# Fitting a nanobody to the mixed strand surface of a UPF0225 protein

This site asks a binder to cover greasy side chains that lie right beside charged ones. Burying hydrocarbon is generally favourable, while taking water away from a charge is costly unless something replaces it. The target is the UPF0225 protein FPB0191_00948 from Gammaproteobacteria, and the site consists mainly of strands, with some loop and helix residues.

Target sequence: MKKNIDLCPCCSQQKYTECCQPYHLWQKNAPTAEKLMRSRYSAYALRNVEYLIKTWHPKTLPRKLAEEISEAKWIDLTIHKSWDSQEQNEAFVEFTARFRNTSGKAQKMHEISRFIKQGDHWFYVDGIIE

Starting nanobody (VHH): EVQLVESGGGLVQPGGSLTLSCAASGFTFSDYLMAWYRQAPGKKRELVAYIALLGDKIYMKSVKGRFTISRDNAKNSVYLQMNSLRAEDTAVYYCAATHPVATLPYWGQGTLVTVSS

Here is the predicted structure of the unmutated complex.
């Protein structure tokens, strides 16, 4: 199937301008961990490193993120579920993303990502990849 | 060359205890989140617990209160203390390492835990 070039990389089936772009332009904050996860996936796909840094929790932000970020080409995203932990303001999102490295074969990344809300802002903390 | 080597598996009776160990080499251990996964016959591999870089410990609901994950950065090792073992804990247990910016984890070869009368 042909992709619409105006569609958001996060696979929401919405236009980028109406989905993740307002977050990338700092016009509004992602209201949920799932929305933040989607916007961060779009940022990876578009190589928007500034958005990734600013939405990464300061205590867990990799020191050399810009230098260490994968060169993978992201194909799609499937969100399986999201849930809150027993602690207030902590949430998890489970997803699979497909990508291609320079070898050309499609691969899958499965992650459970952890997010915390501080004030009106959600932050990515860490994740476990399968 | 990256290696993750699990040990400590075996046969144990219900209600018993085991300590799993995983020795890591070939990467900067303190930069990686460490996890234990398990896979019972015929089932998907599932997360059991992980320990974050700052020491936060995350557990699957069915093991919380019975299992404890810990790490020793000086020994490049991660541990899983398993108490009050049940038959449903029978599985191959895998050590895994995740770098915050990587797309693929490192895996160990697994160690079998059998909980049987």
């Amino acid at each position: 199937m042909k992709k619409n070039i105006d569609l958001c990389p996060c696979c929401s089936q919405q236009k980028y301008t109406e989905c993740c772009q307002p977050y990338h332009l700092w016009q509004k904050n992602a209201p949920t961990a799932e929305k933040l996860m989607r916007s961060r996936y779009s940022a990876y796909a578009l190589r928007n490193v500034e958005y990734l840094i600013k939405t990464w929790h300061p205590k867990t932000l990799p020191r050399k993120l810009a230098e260490e970020i994968s060169e993978a080409k992201w194909i799609d995203l499937t969100i399986h579920k999201s849930w809150d932990s027993q602690e207030q303001n902590e949430a998890f999102v489970e997803f699979t993303a497909r990508f291609r490295n320079t070898s050309g074969k499609a691969q899958k990344m499965h992650e459970i990502s952890r997010f915390i809300k501080q004030g009106d802002h959600w932050f990515y903390v860490d994740g476990i990849i399968e | 060359e990256v290696q993750l080597v699990e040990s400590g598996g075996g046969l144990v009776q219900p209600g018993g205890s085991l300590t799993l160990s995983c020795a890591a080499s070939g990467f900067t251990f303190s930069d990686y989140l460490m996890a234990w996964y398990r896979q019972a016959p015929g089932k998907k591999r599932e997360l059991v617990a992980y320990i974050a870089l700052l020491g936060d410990k995350i557990y699957m609901k069915s093991v919380k209160g019975r299992f404890t994950i810990s790490r020793d950065n000086a020994k490049n090792s991660v541990y899983l203390q398993m108490n009050s073992l049940r038959a449903e804990d029978t599985a191959v247990y895998y050590c895994a390492a995740t770098h915050p910016v990587a797309t693929l984890p490192y895996w160990g070869q697994g160690t079998l835990v059998t909980v049987s009368s």

All structures here are computed, and the effect of each change is inferred from a prediction of the interface, with nothing measured. Numbering runs sequentially along each chain and follows no antibody scheme.

In the starting model, the binder's CDR2 lies against target Phe92, Arg114 and Asp126. CDR1 and several framework residues gather around target Ile128, while CDR3 extends from target Ile129 towards Pro62 and Trp74. Each variant is compared with the working design, meaning the best sequence so far.

## CDR2 and the surface around target Arg114

The I58W variant is a much poorer predicted binder than the start. The binder's Ile58, in CDR2, rests against target Phe92 and Arg114, where a branched hydrocarbon can meet an aromatic ring and the aliphatic stem of an arginine. With tryptophan, the model finds no reliable placement for the nanobody. The indole may be too bulky, though there are no trustworthy new contacts to confirm that.

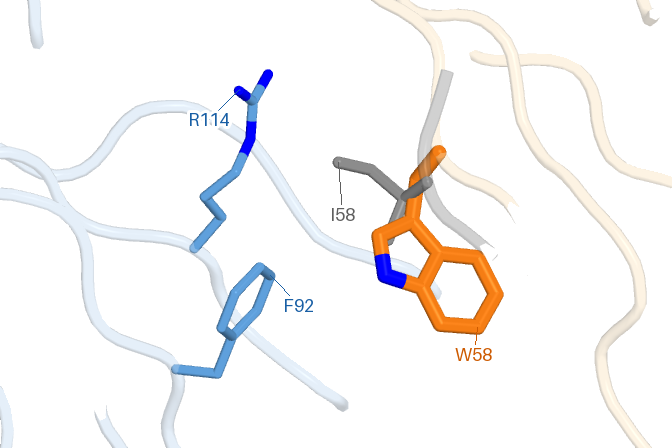
Binder change I58W beside target Phe92 and Arg114, with the old side chain in gray, the new one in orange and target residues in blue. These views use one predicted model apiece and draw its polar contacts as dashes; a bond that most other predictions lack is treated as absent in the text.

Combining I58N with A102S is expected to reduce affinity sharply, and the binding geometry becomes uncertain. Asparagine puts a polar amide where isoleucine covered target Phe92. The binder's Ala102, in CDR3, only grazes target Met109 and Ile129, so lost hydrophobic packing at position 58 is the more natural suspect, but the pair does not separate the effects.

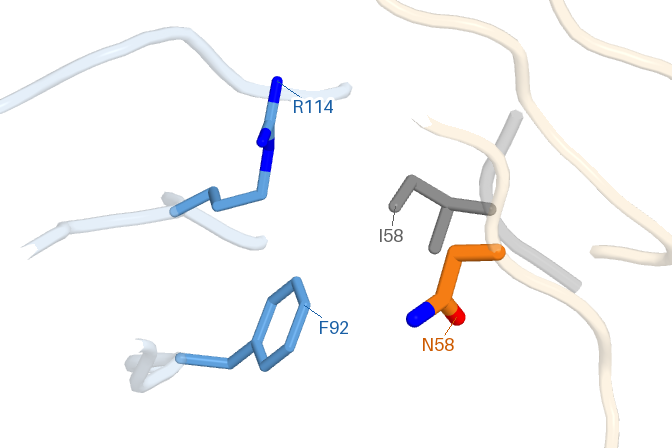
The I58N change, shown with target Phe92 and Arg114.

D56Q together with L104S gives a far poorer predicted binder, without a dependable pose. The binder's Asp56, in CDR2, forms a salt bridge with target Arg114. Glutamine can hydrogen-bond but has no negative charge to offer. In CDR3, Leu104 brushes target Gln107, Lys108 and Ile129. The missing charge is a plausible cause, although the serine may contribute.

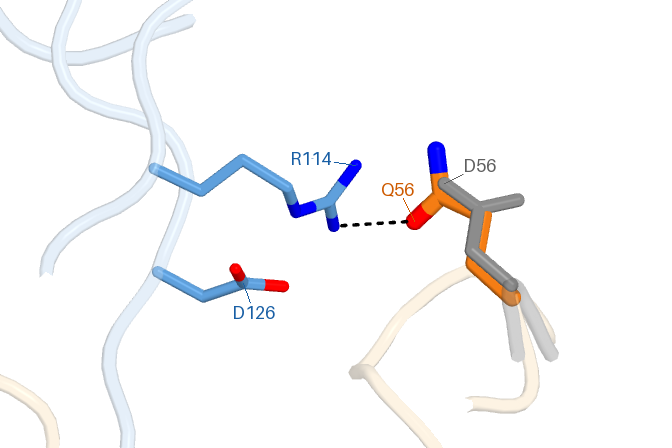
The D56Q change near target Arg114 and Asp126.

With Y50V and D56W, both in CDR2, expected affinity falls steeply. The binder's Tyr50 hydrogen-bonds to target Arg114 and Asp126 and lies against Ile128, serving the polar and greasy parts of the site at once. Valine has neither its reach nor its hydroxyl, and tryptophan removes the neighbouring acid. Either loss could explain why no convincing complex emerges. The start remains the working design.

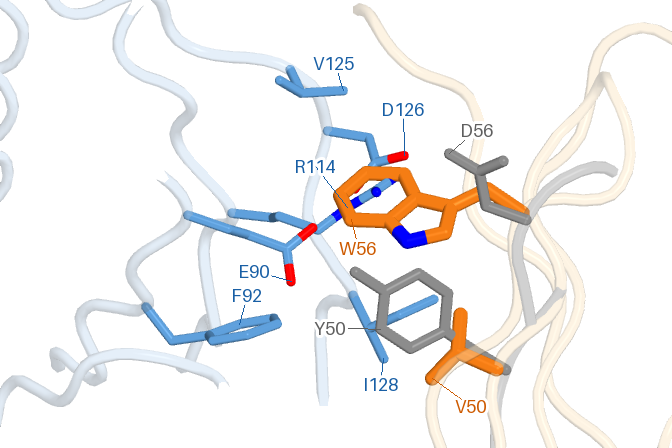
Y50V and D56W laid onto the earlier design's pose, with target residues including Phe92, Arg114, Asp126 and Ile128.

## CDR3 at the rim of the interface

A102R makes a much better predicted binder and joins the working design. Alanine at this CDR3 position skims target Met109 and Ile129, and arginine makes only glancing contact with Ile129, so direct contacts do not explain the gain. A long, positive side chain might complement the target's acidic groups or alter the loop's preferred shape, but both ideas are conjecture.

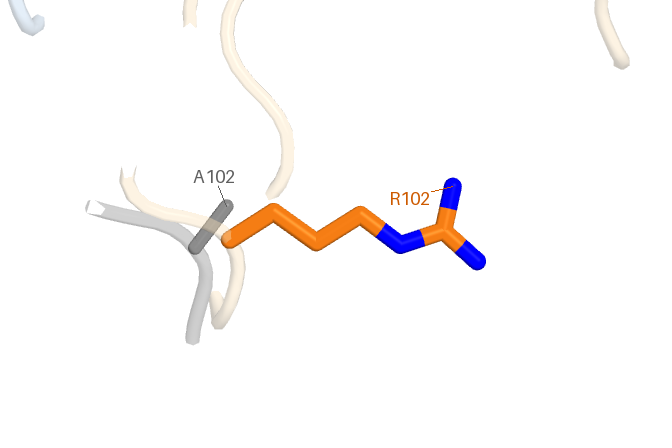
The A102R change, with no target residue close enough to be drawn.

At the same position, R102N is expected to reduce affinity greatly. The arginine's light touch on target Ile129 gives way to a complex that cannot be modelled with confidence. Since alanine and asparagine both fare much worse than arginine, length or positive charge may matter more than polarity alone. The binder keeps Arg102.

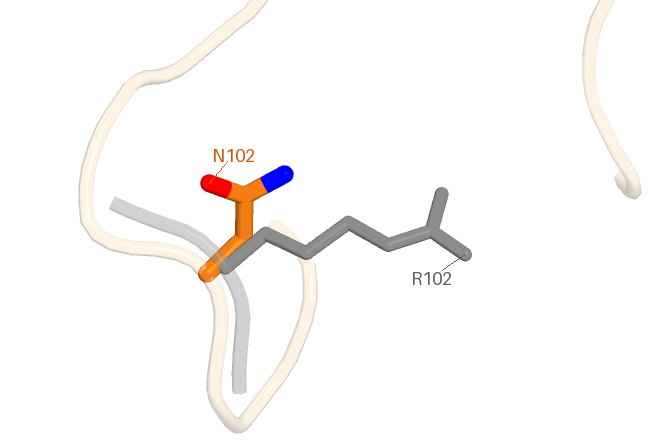
The R102N change, with no target residue within drawing range.

## CDR3 along the target's terminal strand

A variant carrying I58Y and T98N is a far poorer predicted binder. The binder's Thr98, in CDR3, sits against target Ile128 and Ile129 and hydrogen-bonds to the Ile129 backbone. Asparagine stays polar but gives up threonine's methyl group and branching, while tyrosine brings a large ring to the spot beside target Phe92 and Arg114. The pose is unresolved, and neither change can be singled out.

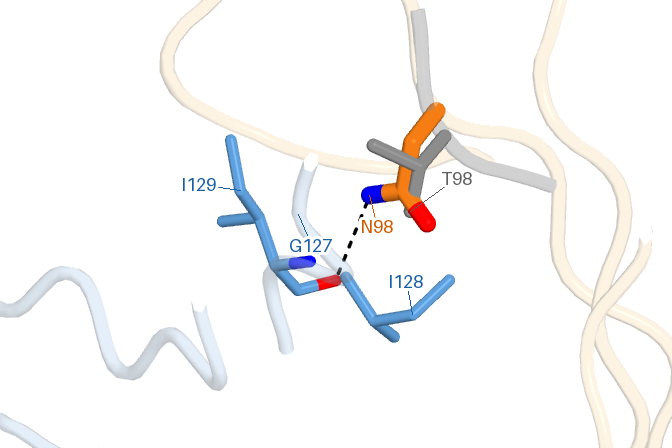
The T98N change alongside target Gly127, Ile128 and Ile129.

Expected affinity drops heavily with P105M. The binder's Pro105, late in CDR3, nestles against target Ile129 and Glu130, whereas the methionine variant has no well-defined placement. Methionine is also hydrophobic, so greasiness seems insufficient. Proline's compact ring and its restraint on the backbone may be what suit this position.

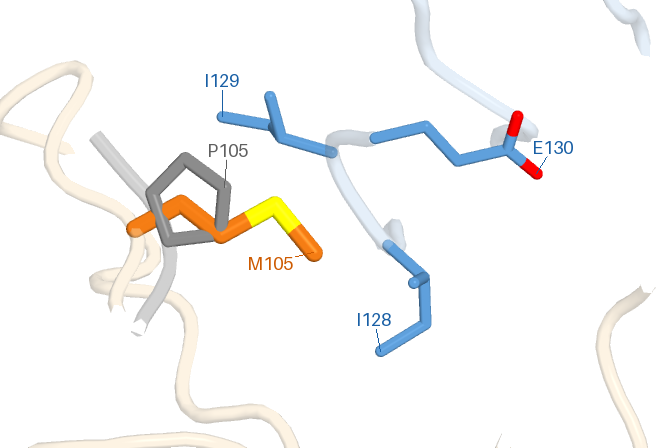
The P105M change next to target Ile128, Ile129 and Glu130.

T98I on its own yields a much poorer predicted binder, with no credible docking arrangement. Isoleucine preserves threonine's branching but replaces the hydroxyl with an ethyl group. Because the binder's Thr98 lies close enough to hydrogen-bond to the backbone of target Ile129, a larger, wholly nonpolar side chain may crowd the strand or leave a polar group unpartnered.

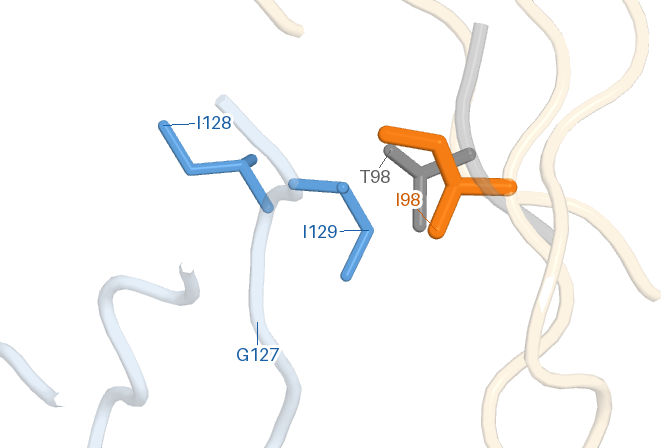
The T98I change against target Gly127, Ile128 and Ile129.

## The middle of CDR3 and the CDR1 contact

Pairing V101G with T103L is expected to reduce affinity substantially. In CDR3, Val101 contacts target Pro62, Leu65 and Glu68, and the binder's Thr103 meets target Trp74, Phe99 and Met109. Glycine removes a packing side chain and loosens the backbone, while leucine adds hydrophobic bulk. The resulting complex is too uncertain to show which change is responsible.

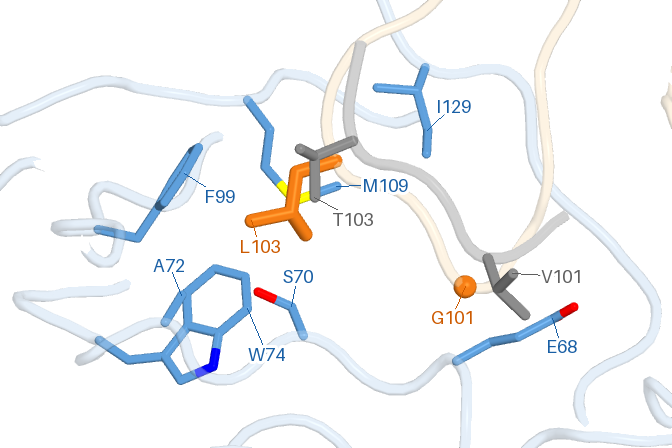
V101G and T103L, with target residues including Glu68, Trp74, Phe99 and Met109.

The P100V variant is a poorer predicted binder. Proline and valine at this CDR3 position both make only marginal contact with target Trp56 and Pro62, and the differences appear elsewhere. The binder's Arg102 gains a salt bridge to target Glu111 and packing against Ile129, but binder Thr98 loses target Ile128, and binder Thr103 loses target Met109. Proline may therefore help by holding its neighbours in place, and the new salt bridge apparently does not compensate.

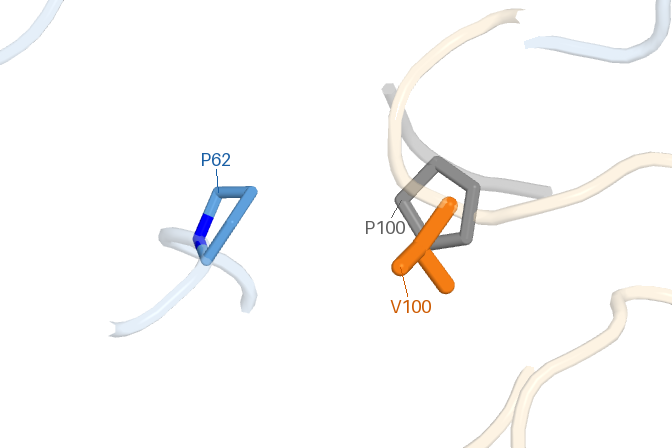
The P100V change beside target Pro62.

L33Y plus I58W produces a far poorer predicted binder whose position on the target is unsettled. The binder's Leu33, in CDR1, lies against target Asp126 and Ile128, where tyrosine would need more room. However, tryptophan at binder position 58 was already very unfavourable alone, so this variant says little about Tyr33 itself.

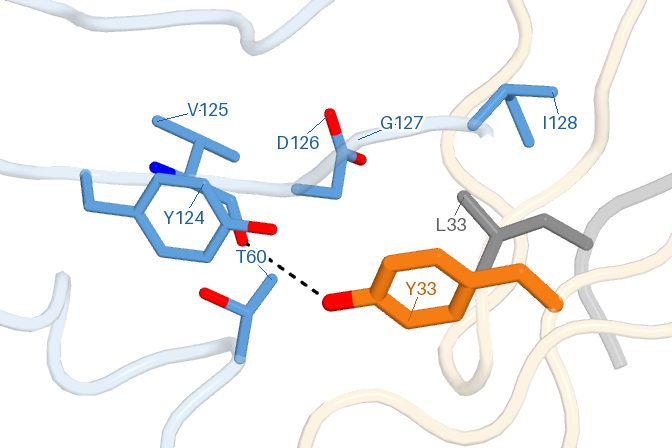
The L33Y change among target residues including Tyr124, Asp126 and Ile128.

T103I with L104T is expected to enhance affinity, and both changes are carried forward. The binder's Ile103 retains threonine's contacts with target Trp74, Phe99 and Met109 and also reaches Ser70. Aromatic rings and a methionine are natural partners for a larger hydrocarbon. Binder position 104 has no consistent target contact before or after. That points towards position 103, although a benefit from the more polar Thr104 cannot be excluded.

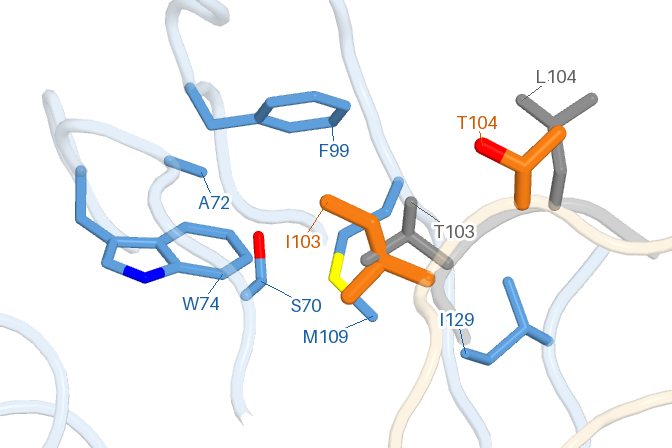
T103I and L104T, with target residues including Ser70, Trp74, Phe99 and Met109.

Adding V101I and I103L gives a better predicted binder, which becomes the working design. The binder's Ile101 meets target Pro62, Leu65 and Glu68, as valine did, and binder Leu103 still meets target Ser70, Trp74, Phe99 and Met109. With the partners unchanged, a closer fit is a reasonable guess, though neither change is isolated. Leucine's acceptance here also suggests that glycine was the main liability in the earlier V101G and T103L pair.

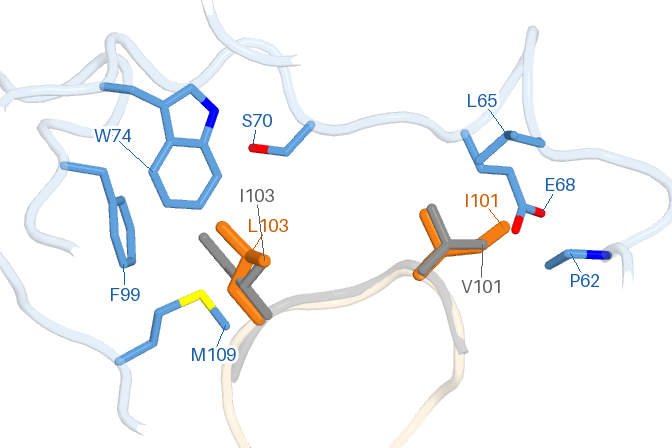
V101I and I103L, with target residues including Pro62, Leu65, Glu68, Trp74 and Phe99.

## CDR2 and CDR3 across the strand surface

D56Y combined with T98N is expected to reduce affinity severely, and no reliable pose remains. Tyrosine removes the binder's charged partner for target Arg114, while asparagine alters the residue lying along target Ile128 and Ile129. Separate parts of the interface are disturbed together, so the cost cannot be divided between them.

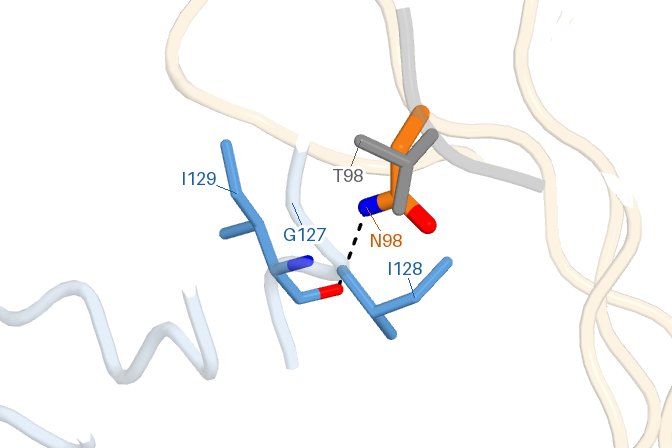
The T98N change, shown with target Gly127, Ile128 and Ile129.

Taken alone, D56Y also makes a much poorer predicted binder, again without a trustworthy placement. This change is thus sufficient for a large loss with the binder's Thr98 intact. An aromatic ring can stack against arginine, but here it appears to be no substitute for the salt bridge to target Arg114. The earlier glutamine and tryptophan variants fit that reading.

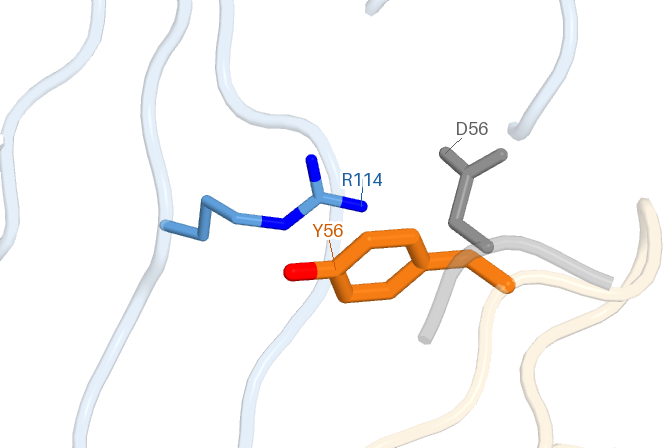
The D56Y change facing target Arg114.

For T98N with I101A, the expected reduction in affinity is large. The binder's Asn98 keeps the packing against target Ile128 and Ile129 and the hydrogen bond to the Ile129 backbone. Binder Ala101 still touches target Glu68 but loses Pro62 and Leu65. The visible damage is therefore lost hydrophobic contact at position 101, although asparagine could carry a cost that the contacts do not reveal.

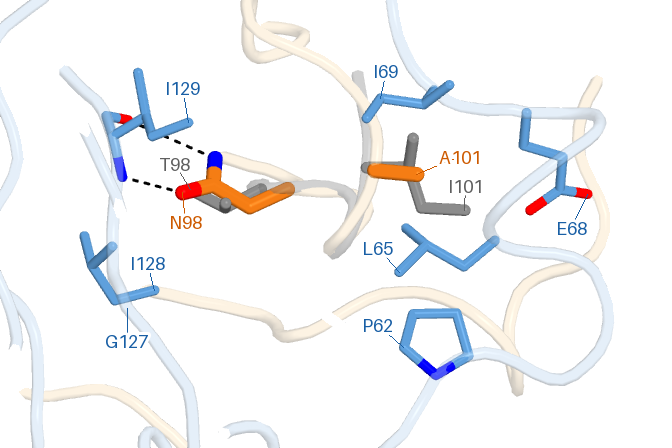
T98N and I101A, with target residues including Pro62, Leu65, Glu68, Ile128 and Ile129.

The variant with I58Y and P105W is a far poorer predicted binder. The binder's Tyr58 keeps target Phe92 but loses Arg114, and binder Trp105 keeps target Ile129 while trading Glu130 for Phe99 and Met109.

The effects spread. Binder Tyr37 gains a hydrogen bond to the backbone of target Ile129, and binder Pro100 settles against target Trp56 and Pro62. Meanwhile, binder Ala35 loses target Ile128, and target Glu130 loses its packing with binder Tyr37 and its salt bridge with binder Arg45. The larger rings seem to shift the interface, creating new contacts at the expense of more useful ones. Neither change is kept.

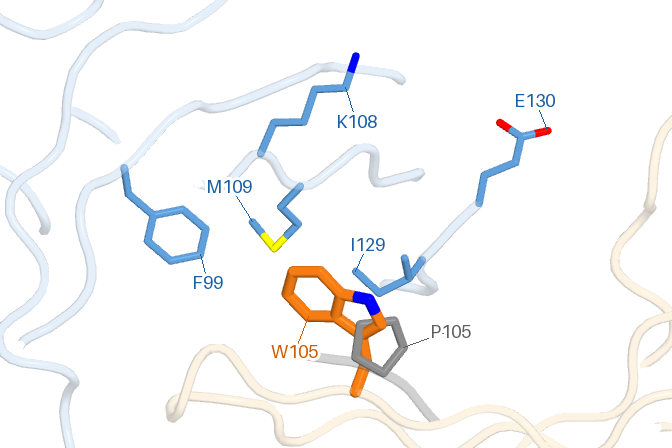
The P105W change, with target residues including Phe99, Met109, Ile129 and Glu130.

## The whole interface

The best design overall carries V101I, A102R, T103L and L104T relative to the start, all in CDR3, and is a much better predicted binder than the starting nanobody.

Final sequence: EVQLVESGGGLVQPGGSLTLSCAASGFTFSDYLMAWYRQAPGKKRELVAYIALLGDKIYMKSVKGRFTISRDNAKNSVYLQMNSLRAEDTAVYYCAATHPIRLTPYWGQGTLVTVSS

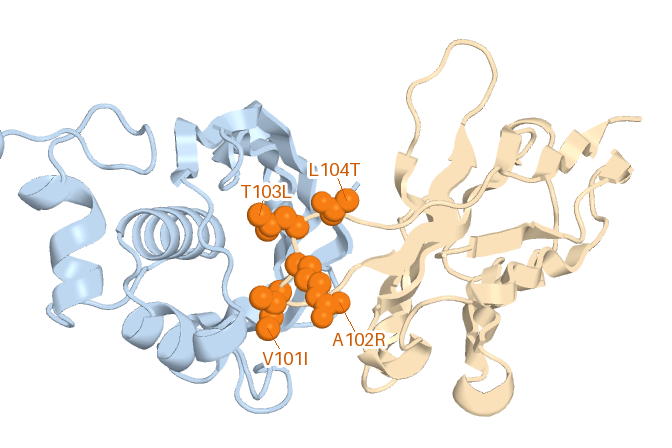
The final complex, with the target in pale blue, the binder in pale orange and side chains that differ from the start as orange spheres.

Around target Arg114, the predictions favor a binder with an acid at position 56 and a compact hydrophobe at 58, supplied by aspartate and isoleucine. The binder's Tyr50 links this polar region to target Ile128, which binder Leu33, Ala35 and Tyr37 also cover, although their individual contributions are untested. Along target Ile128 to Glu130, the preferred binder residues are small, polar Thr98 and rigid Pro105, with framework Arg45 pairing with the target's glutamate.

In the middle of CDR3, the predictions favor substantial aliphatic side chains: Ile101 against target Pro62 and Leu65, and Leu103 against target Trp74, Phe99 and Met109. They also favor the binder's Pro100, perhaps for loop shape, and Arg102, for reasons the contacts leave open. Binder Thr104 is compatible but has no demonstrated benefit of its own.

For predicted affinity, the things to avoid in the binder are removing the charge at 56, placing large aromatics at 58, making 98 purely hydrophobic, shrinking 101, and giving up Arg102 or either CDR3 proline. Added hydrocarbon appears most useful at positions 101 and 103, where the target has nonpolar surface to receive it.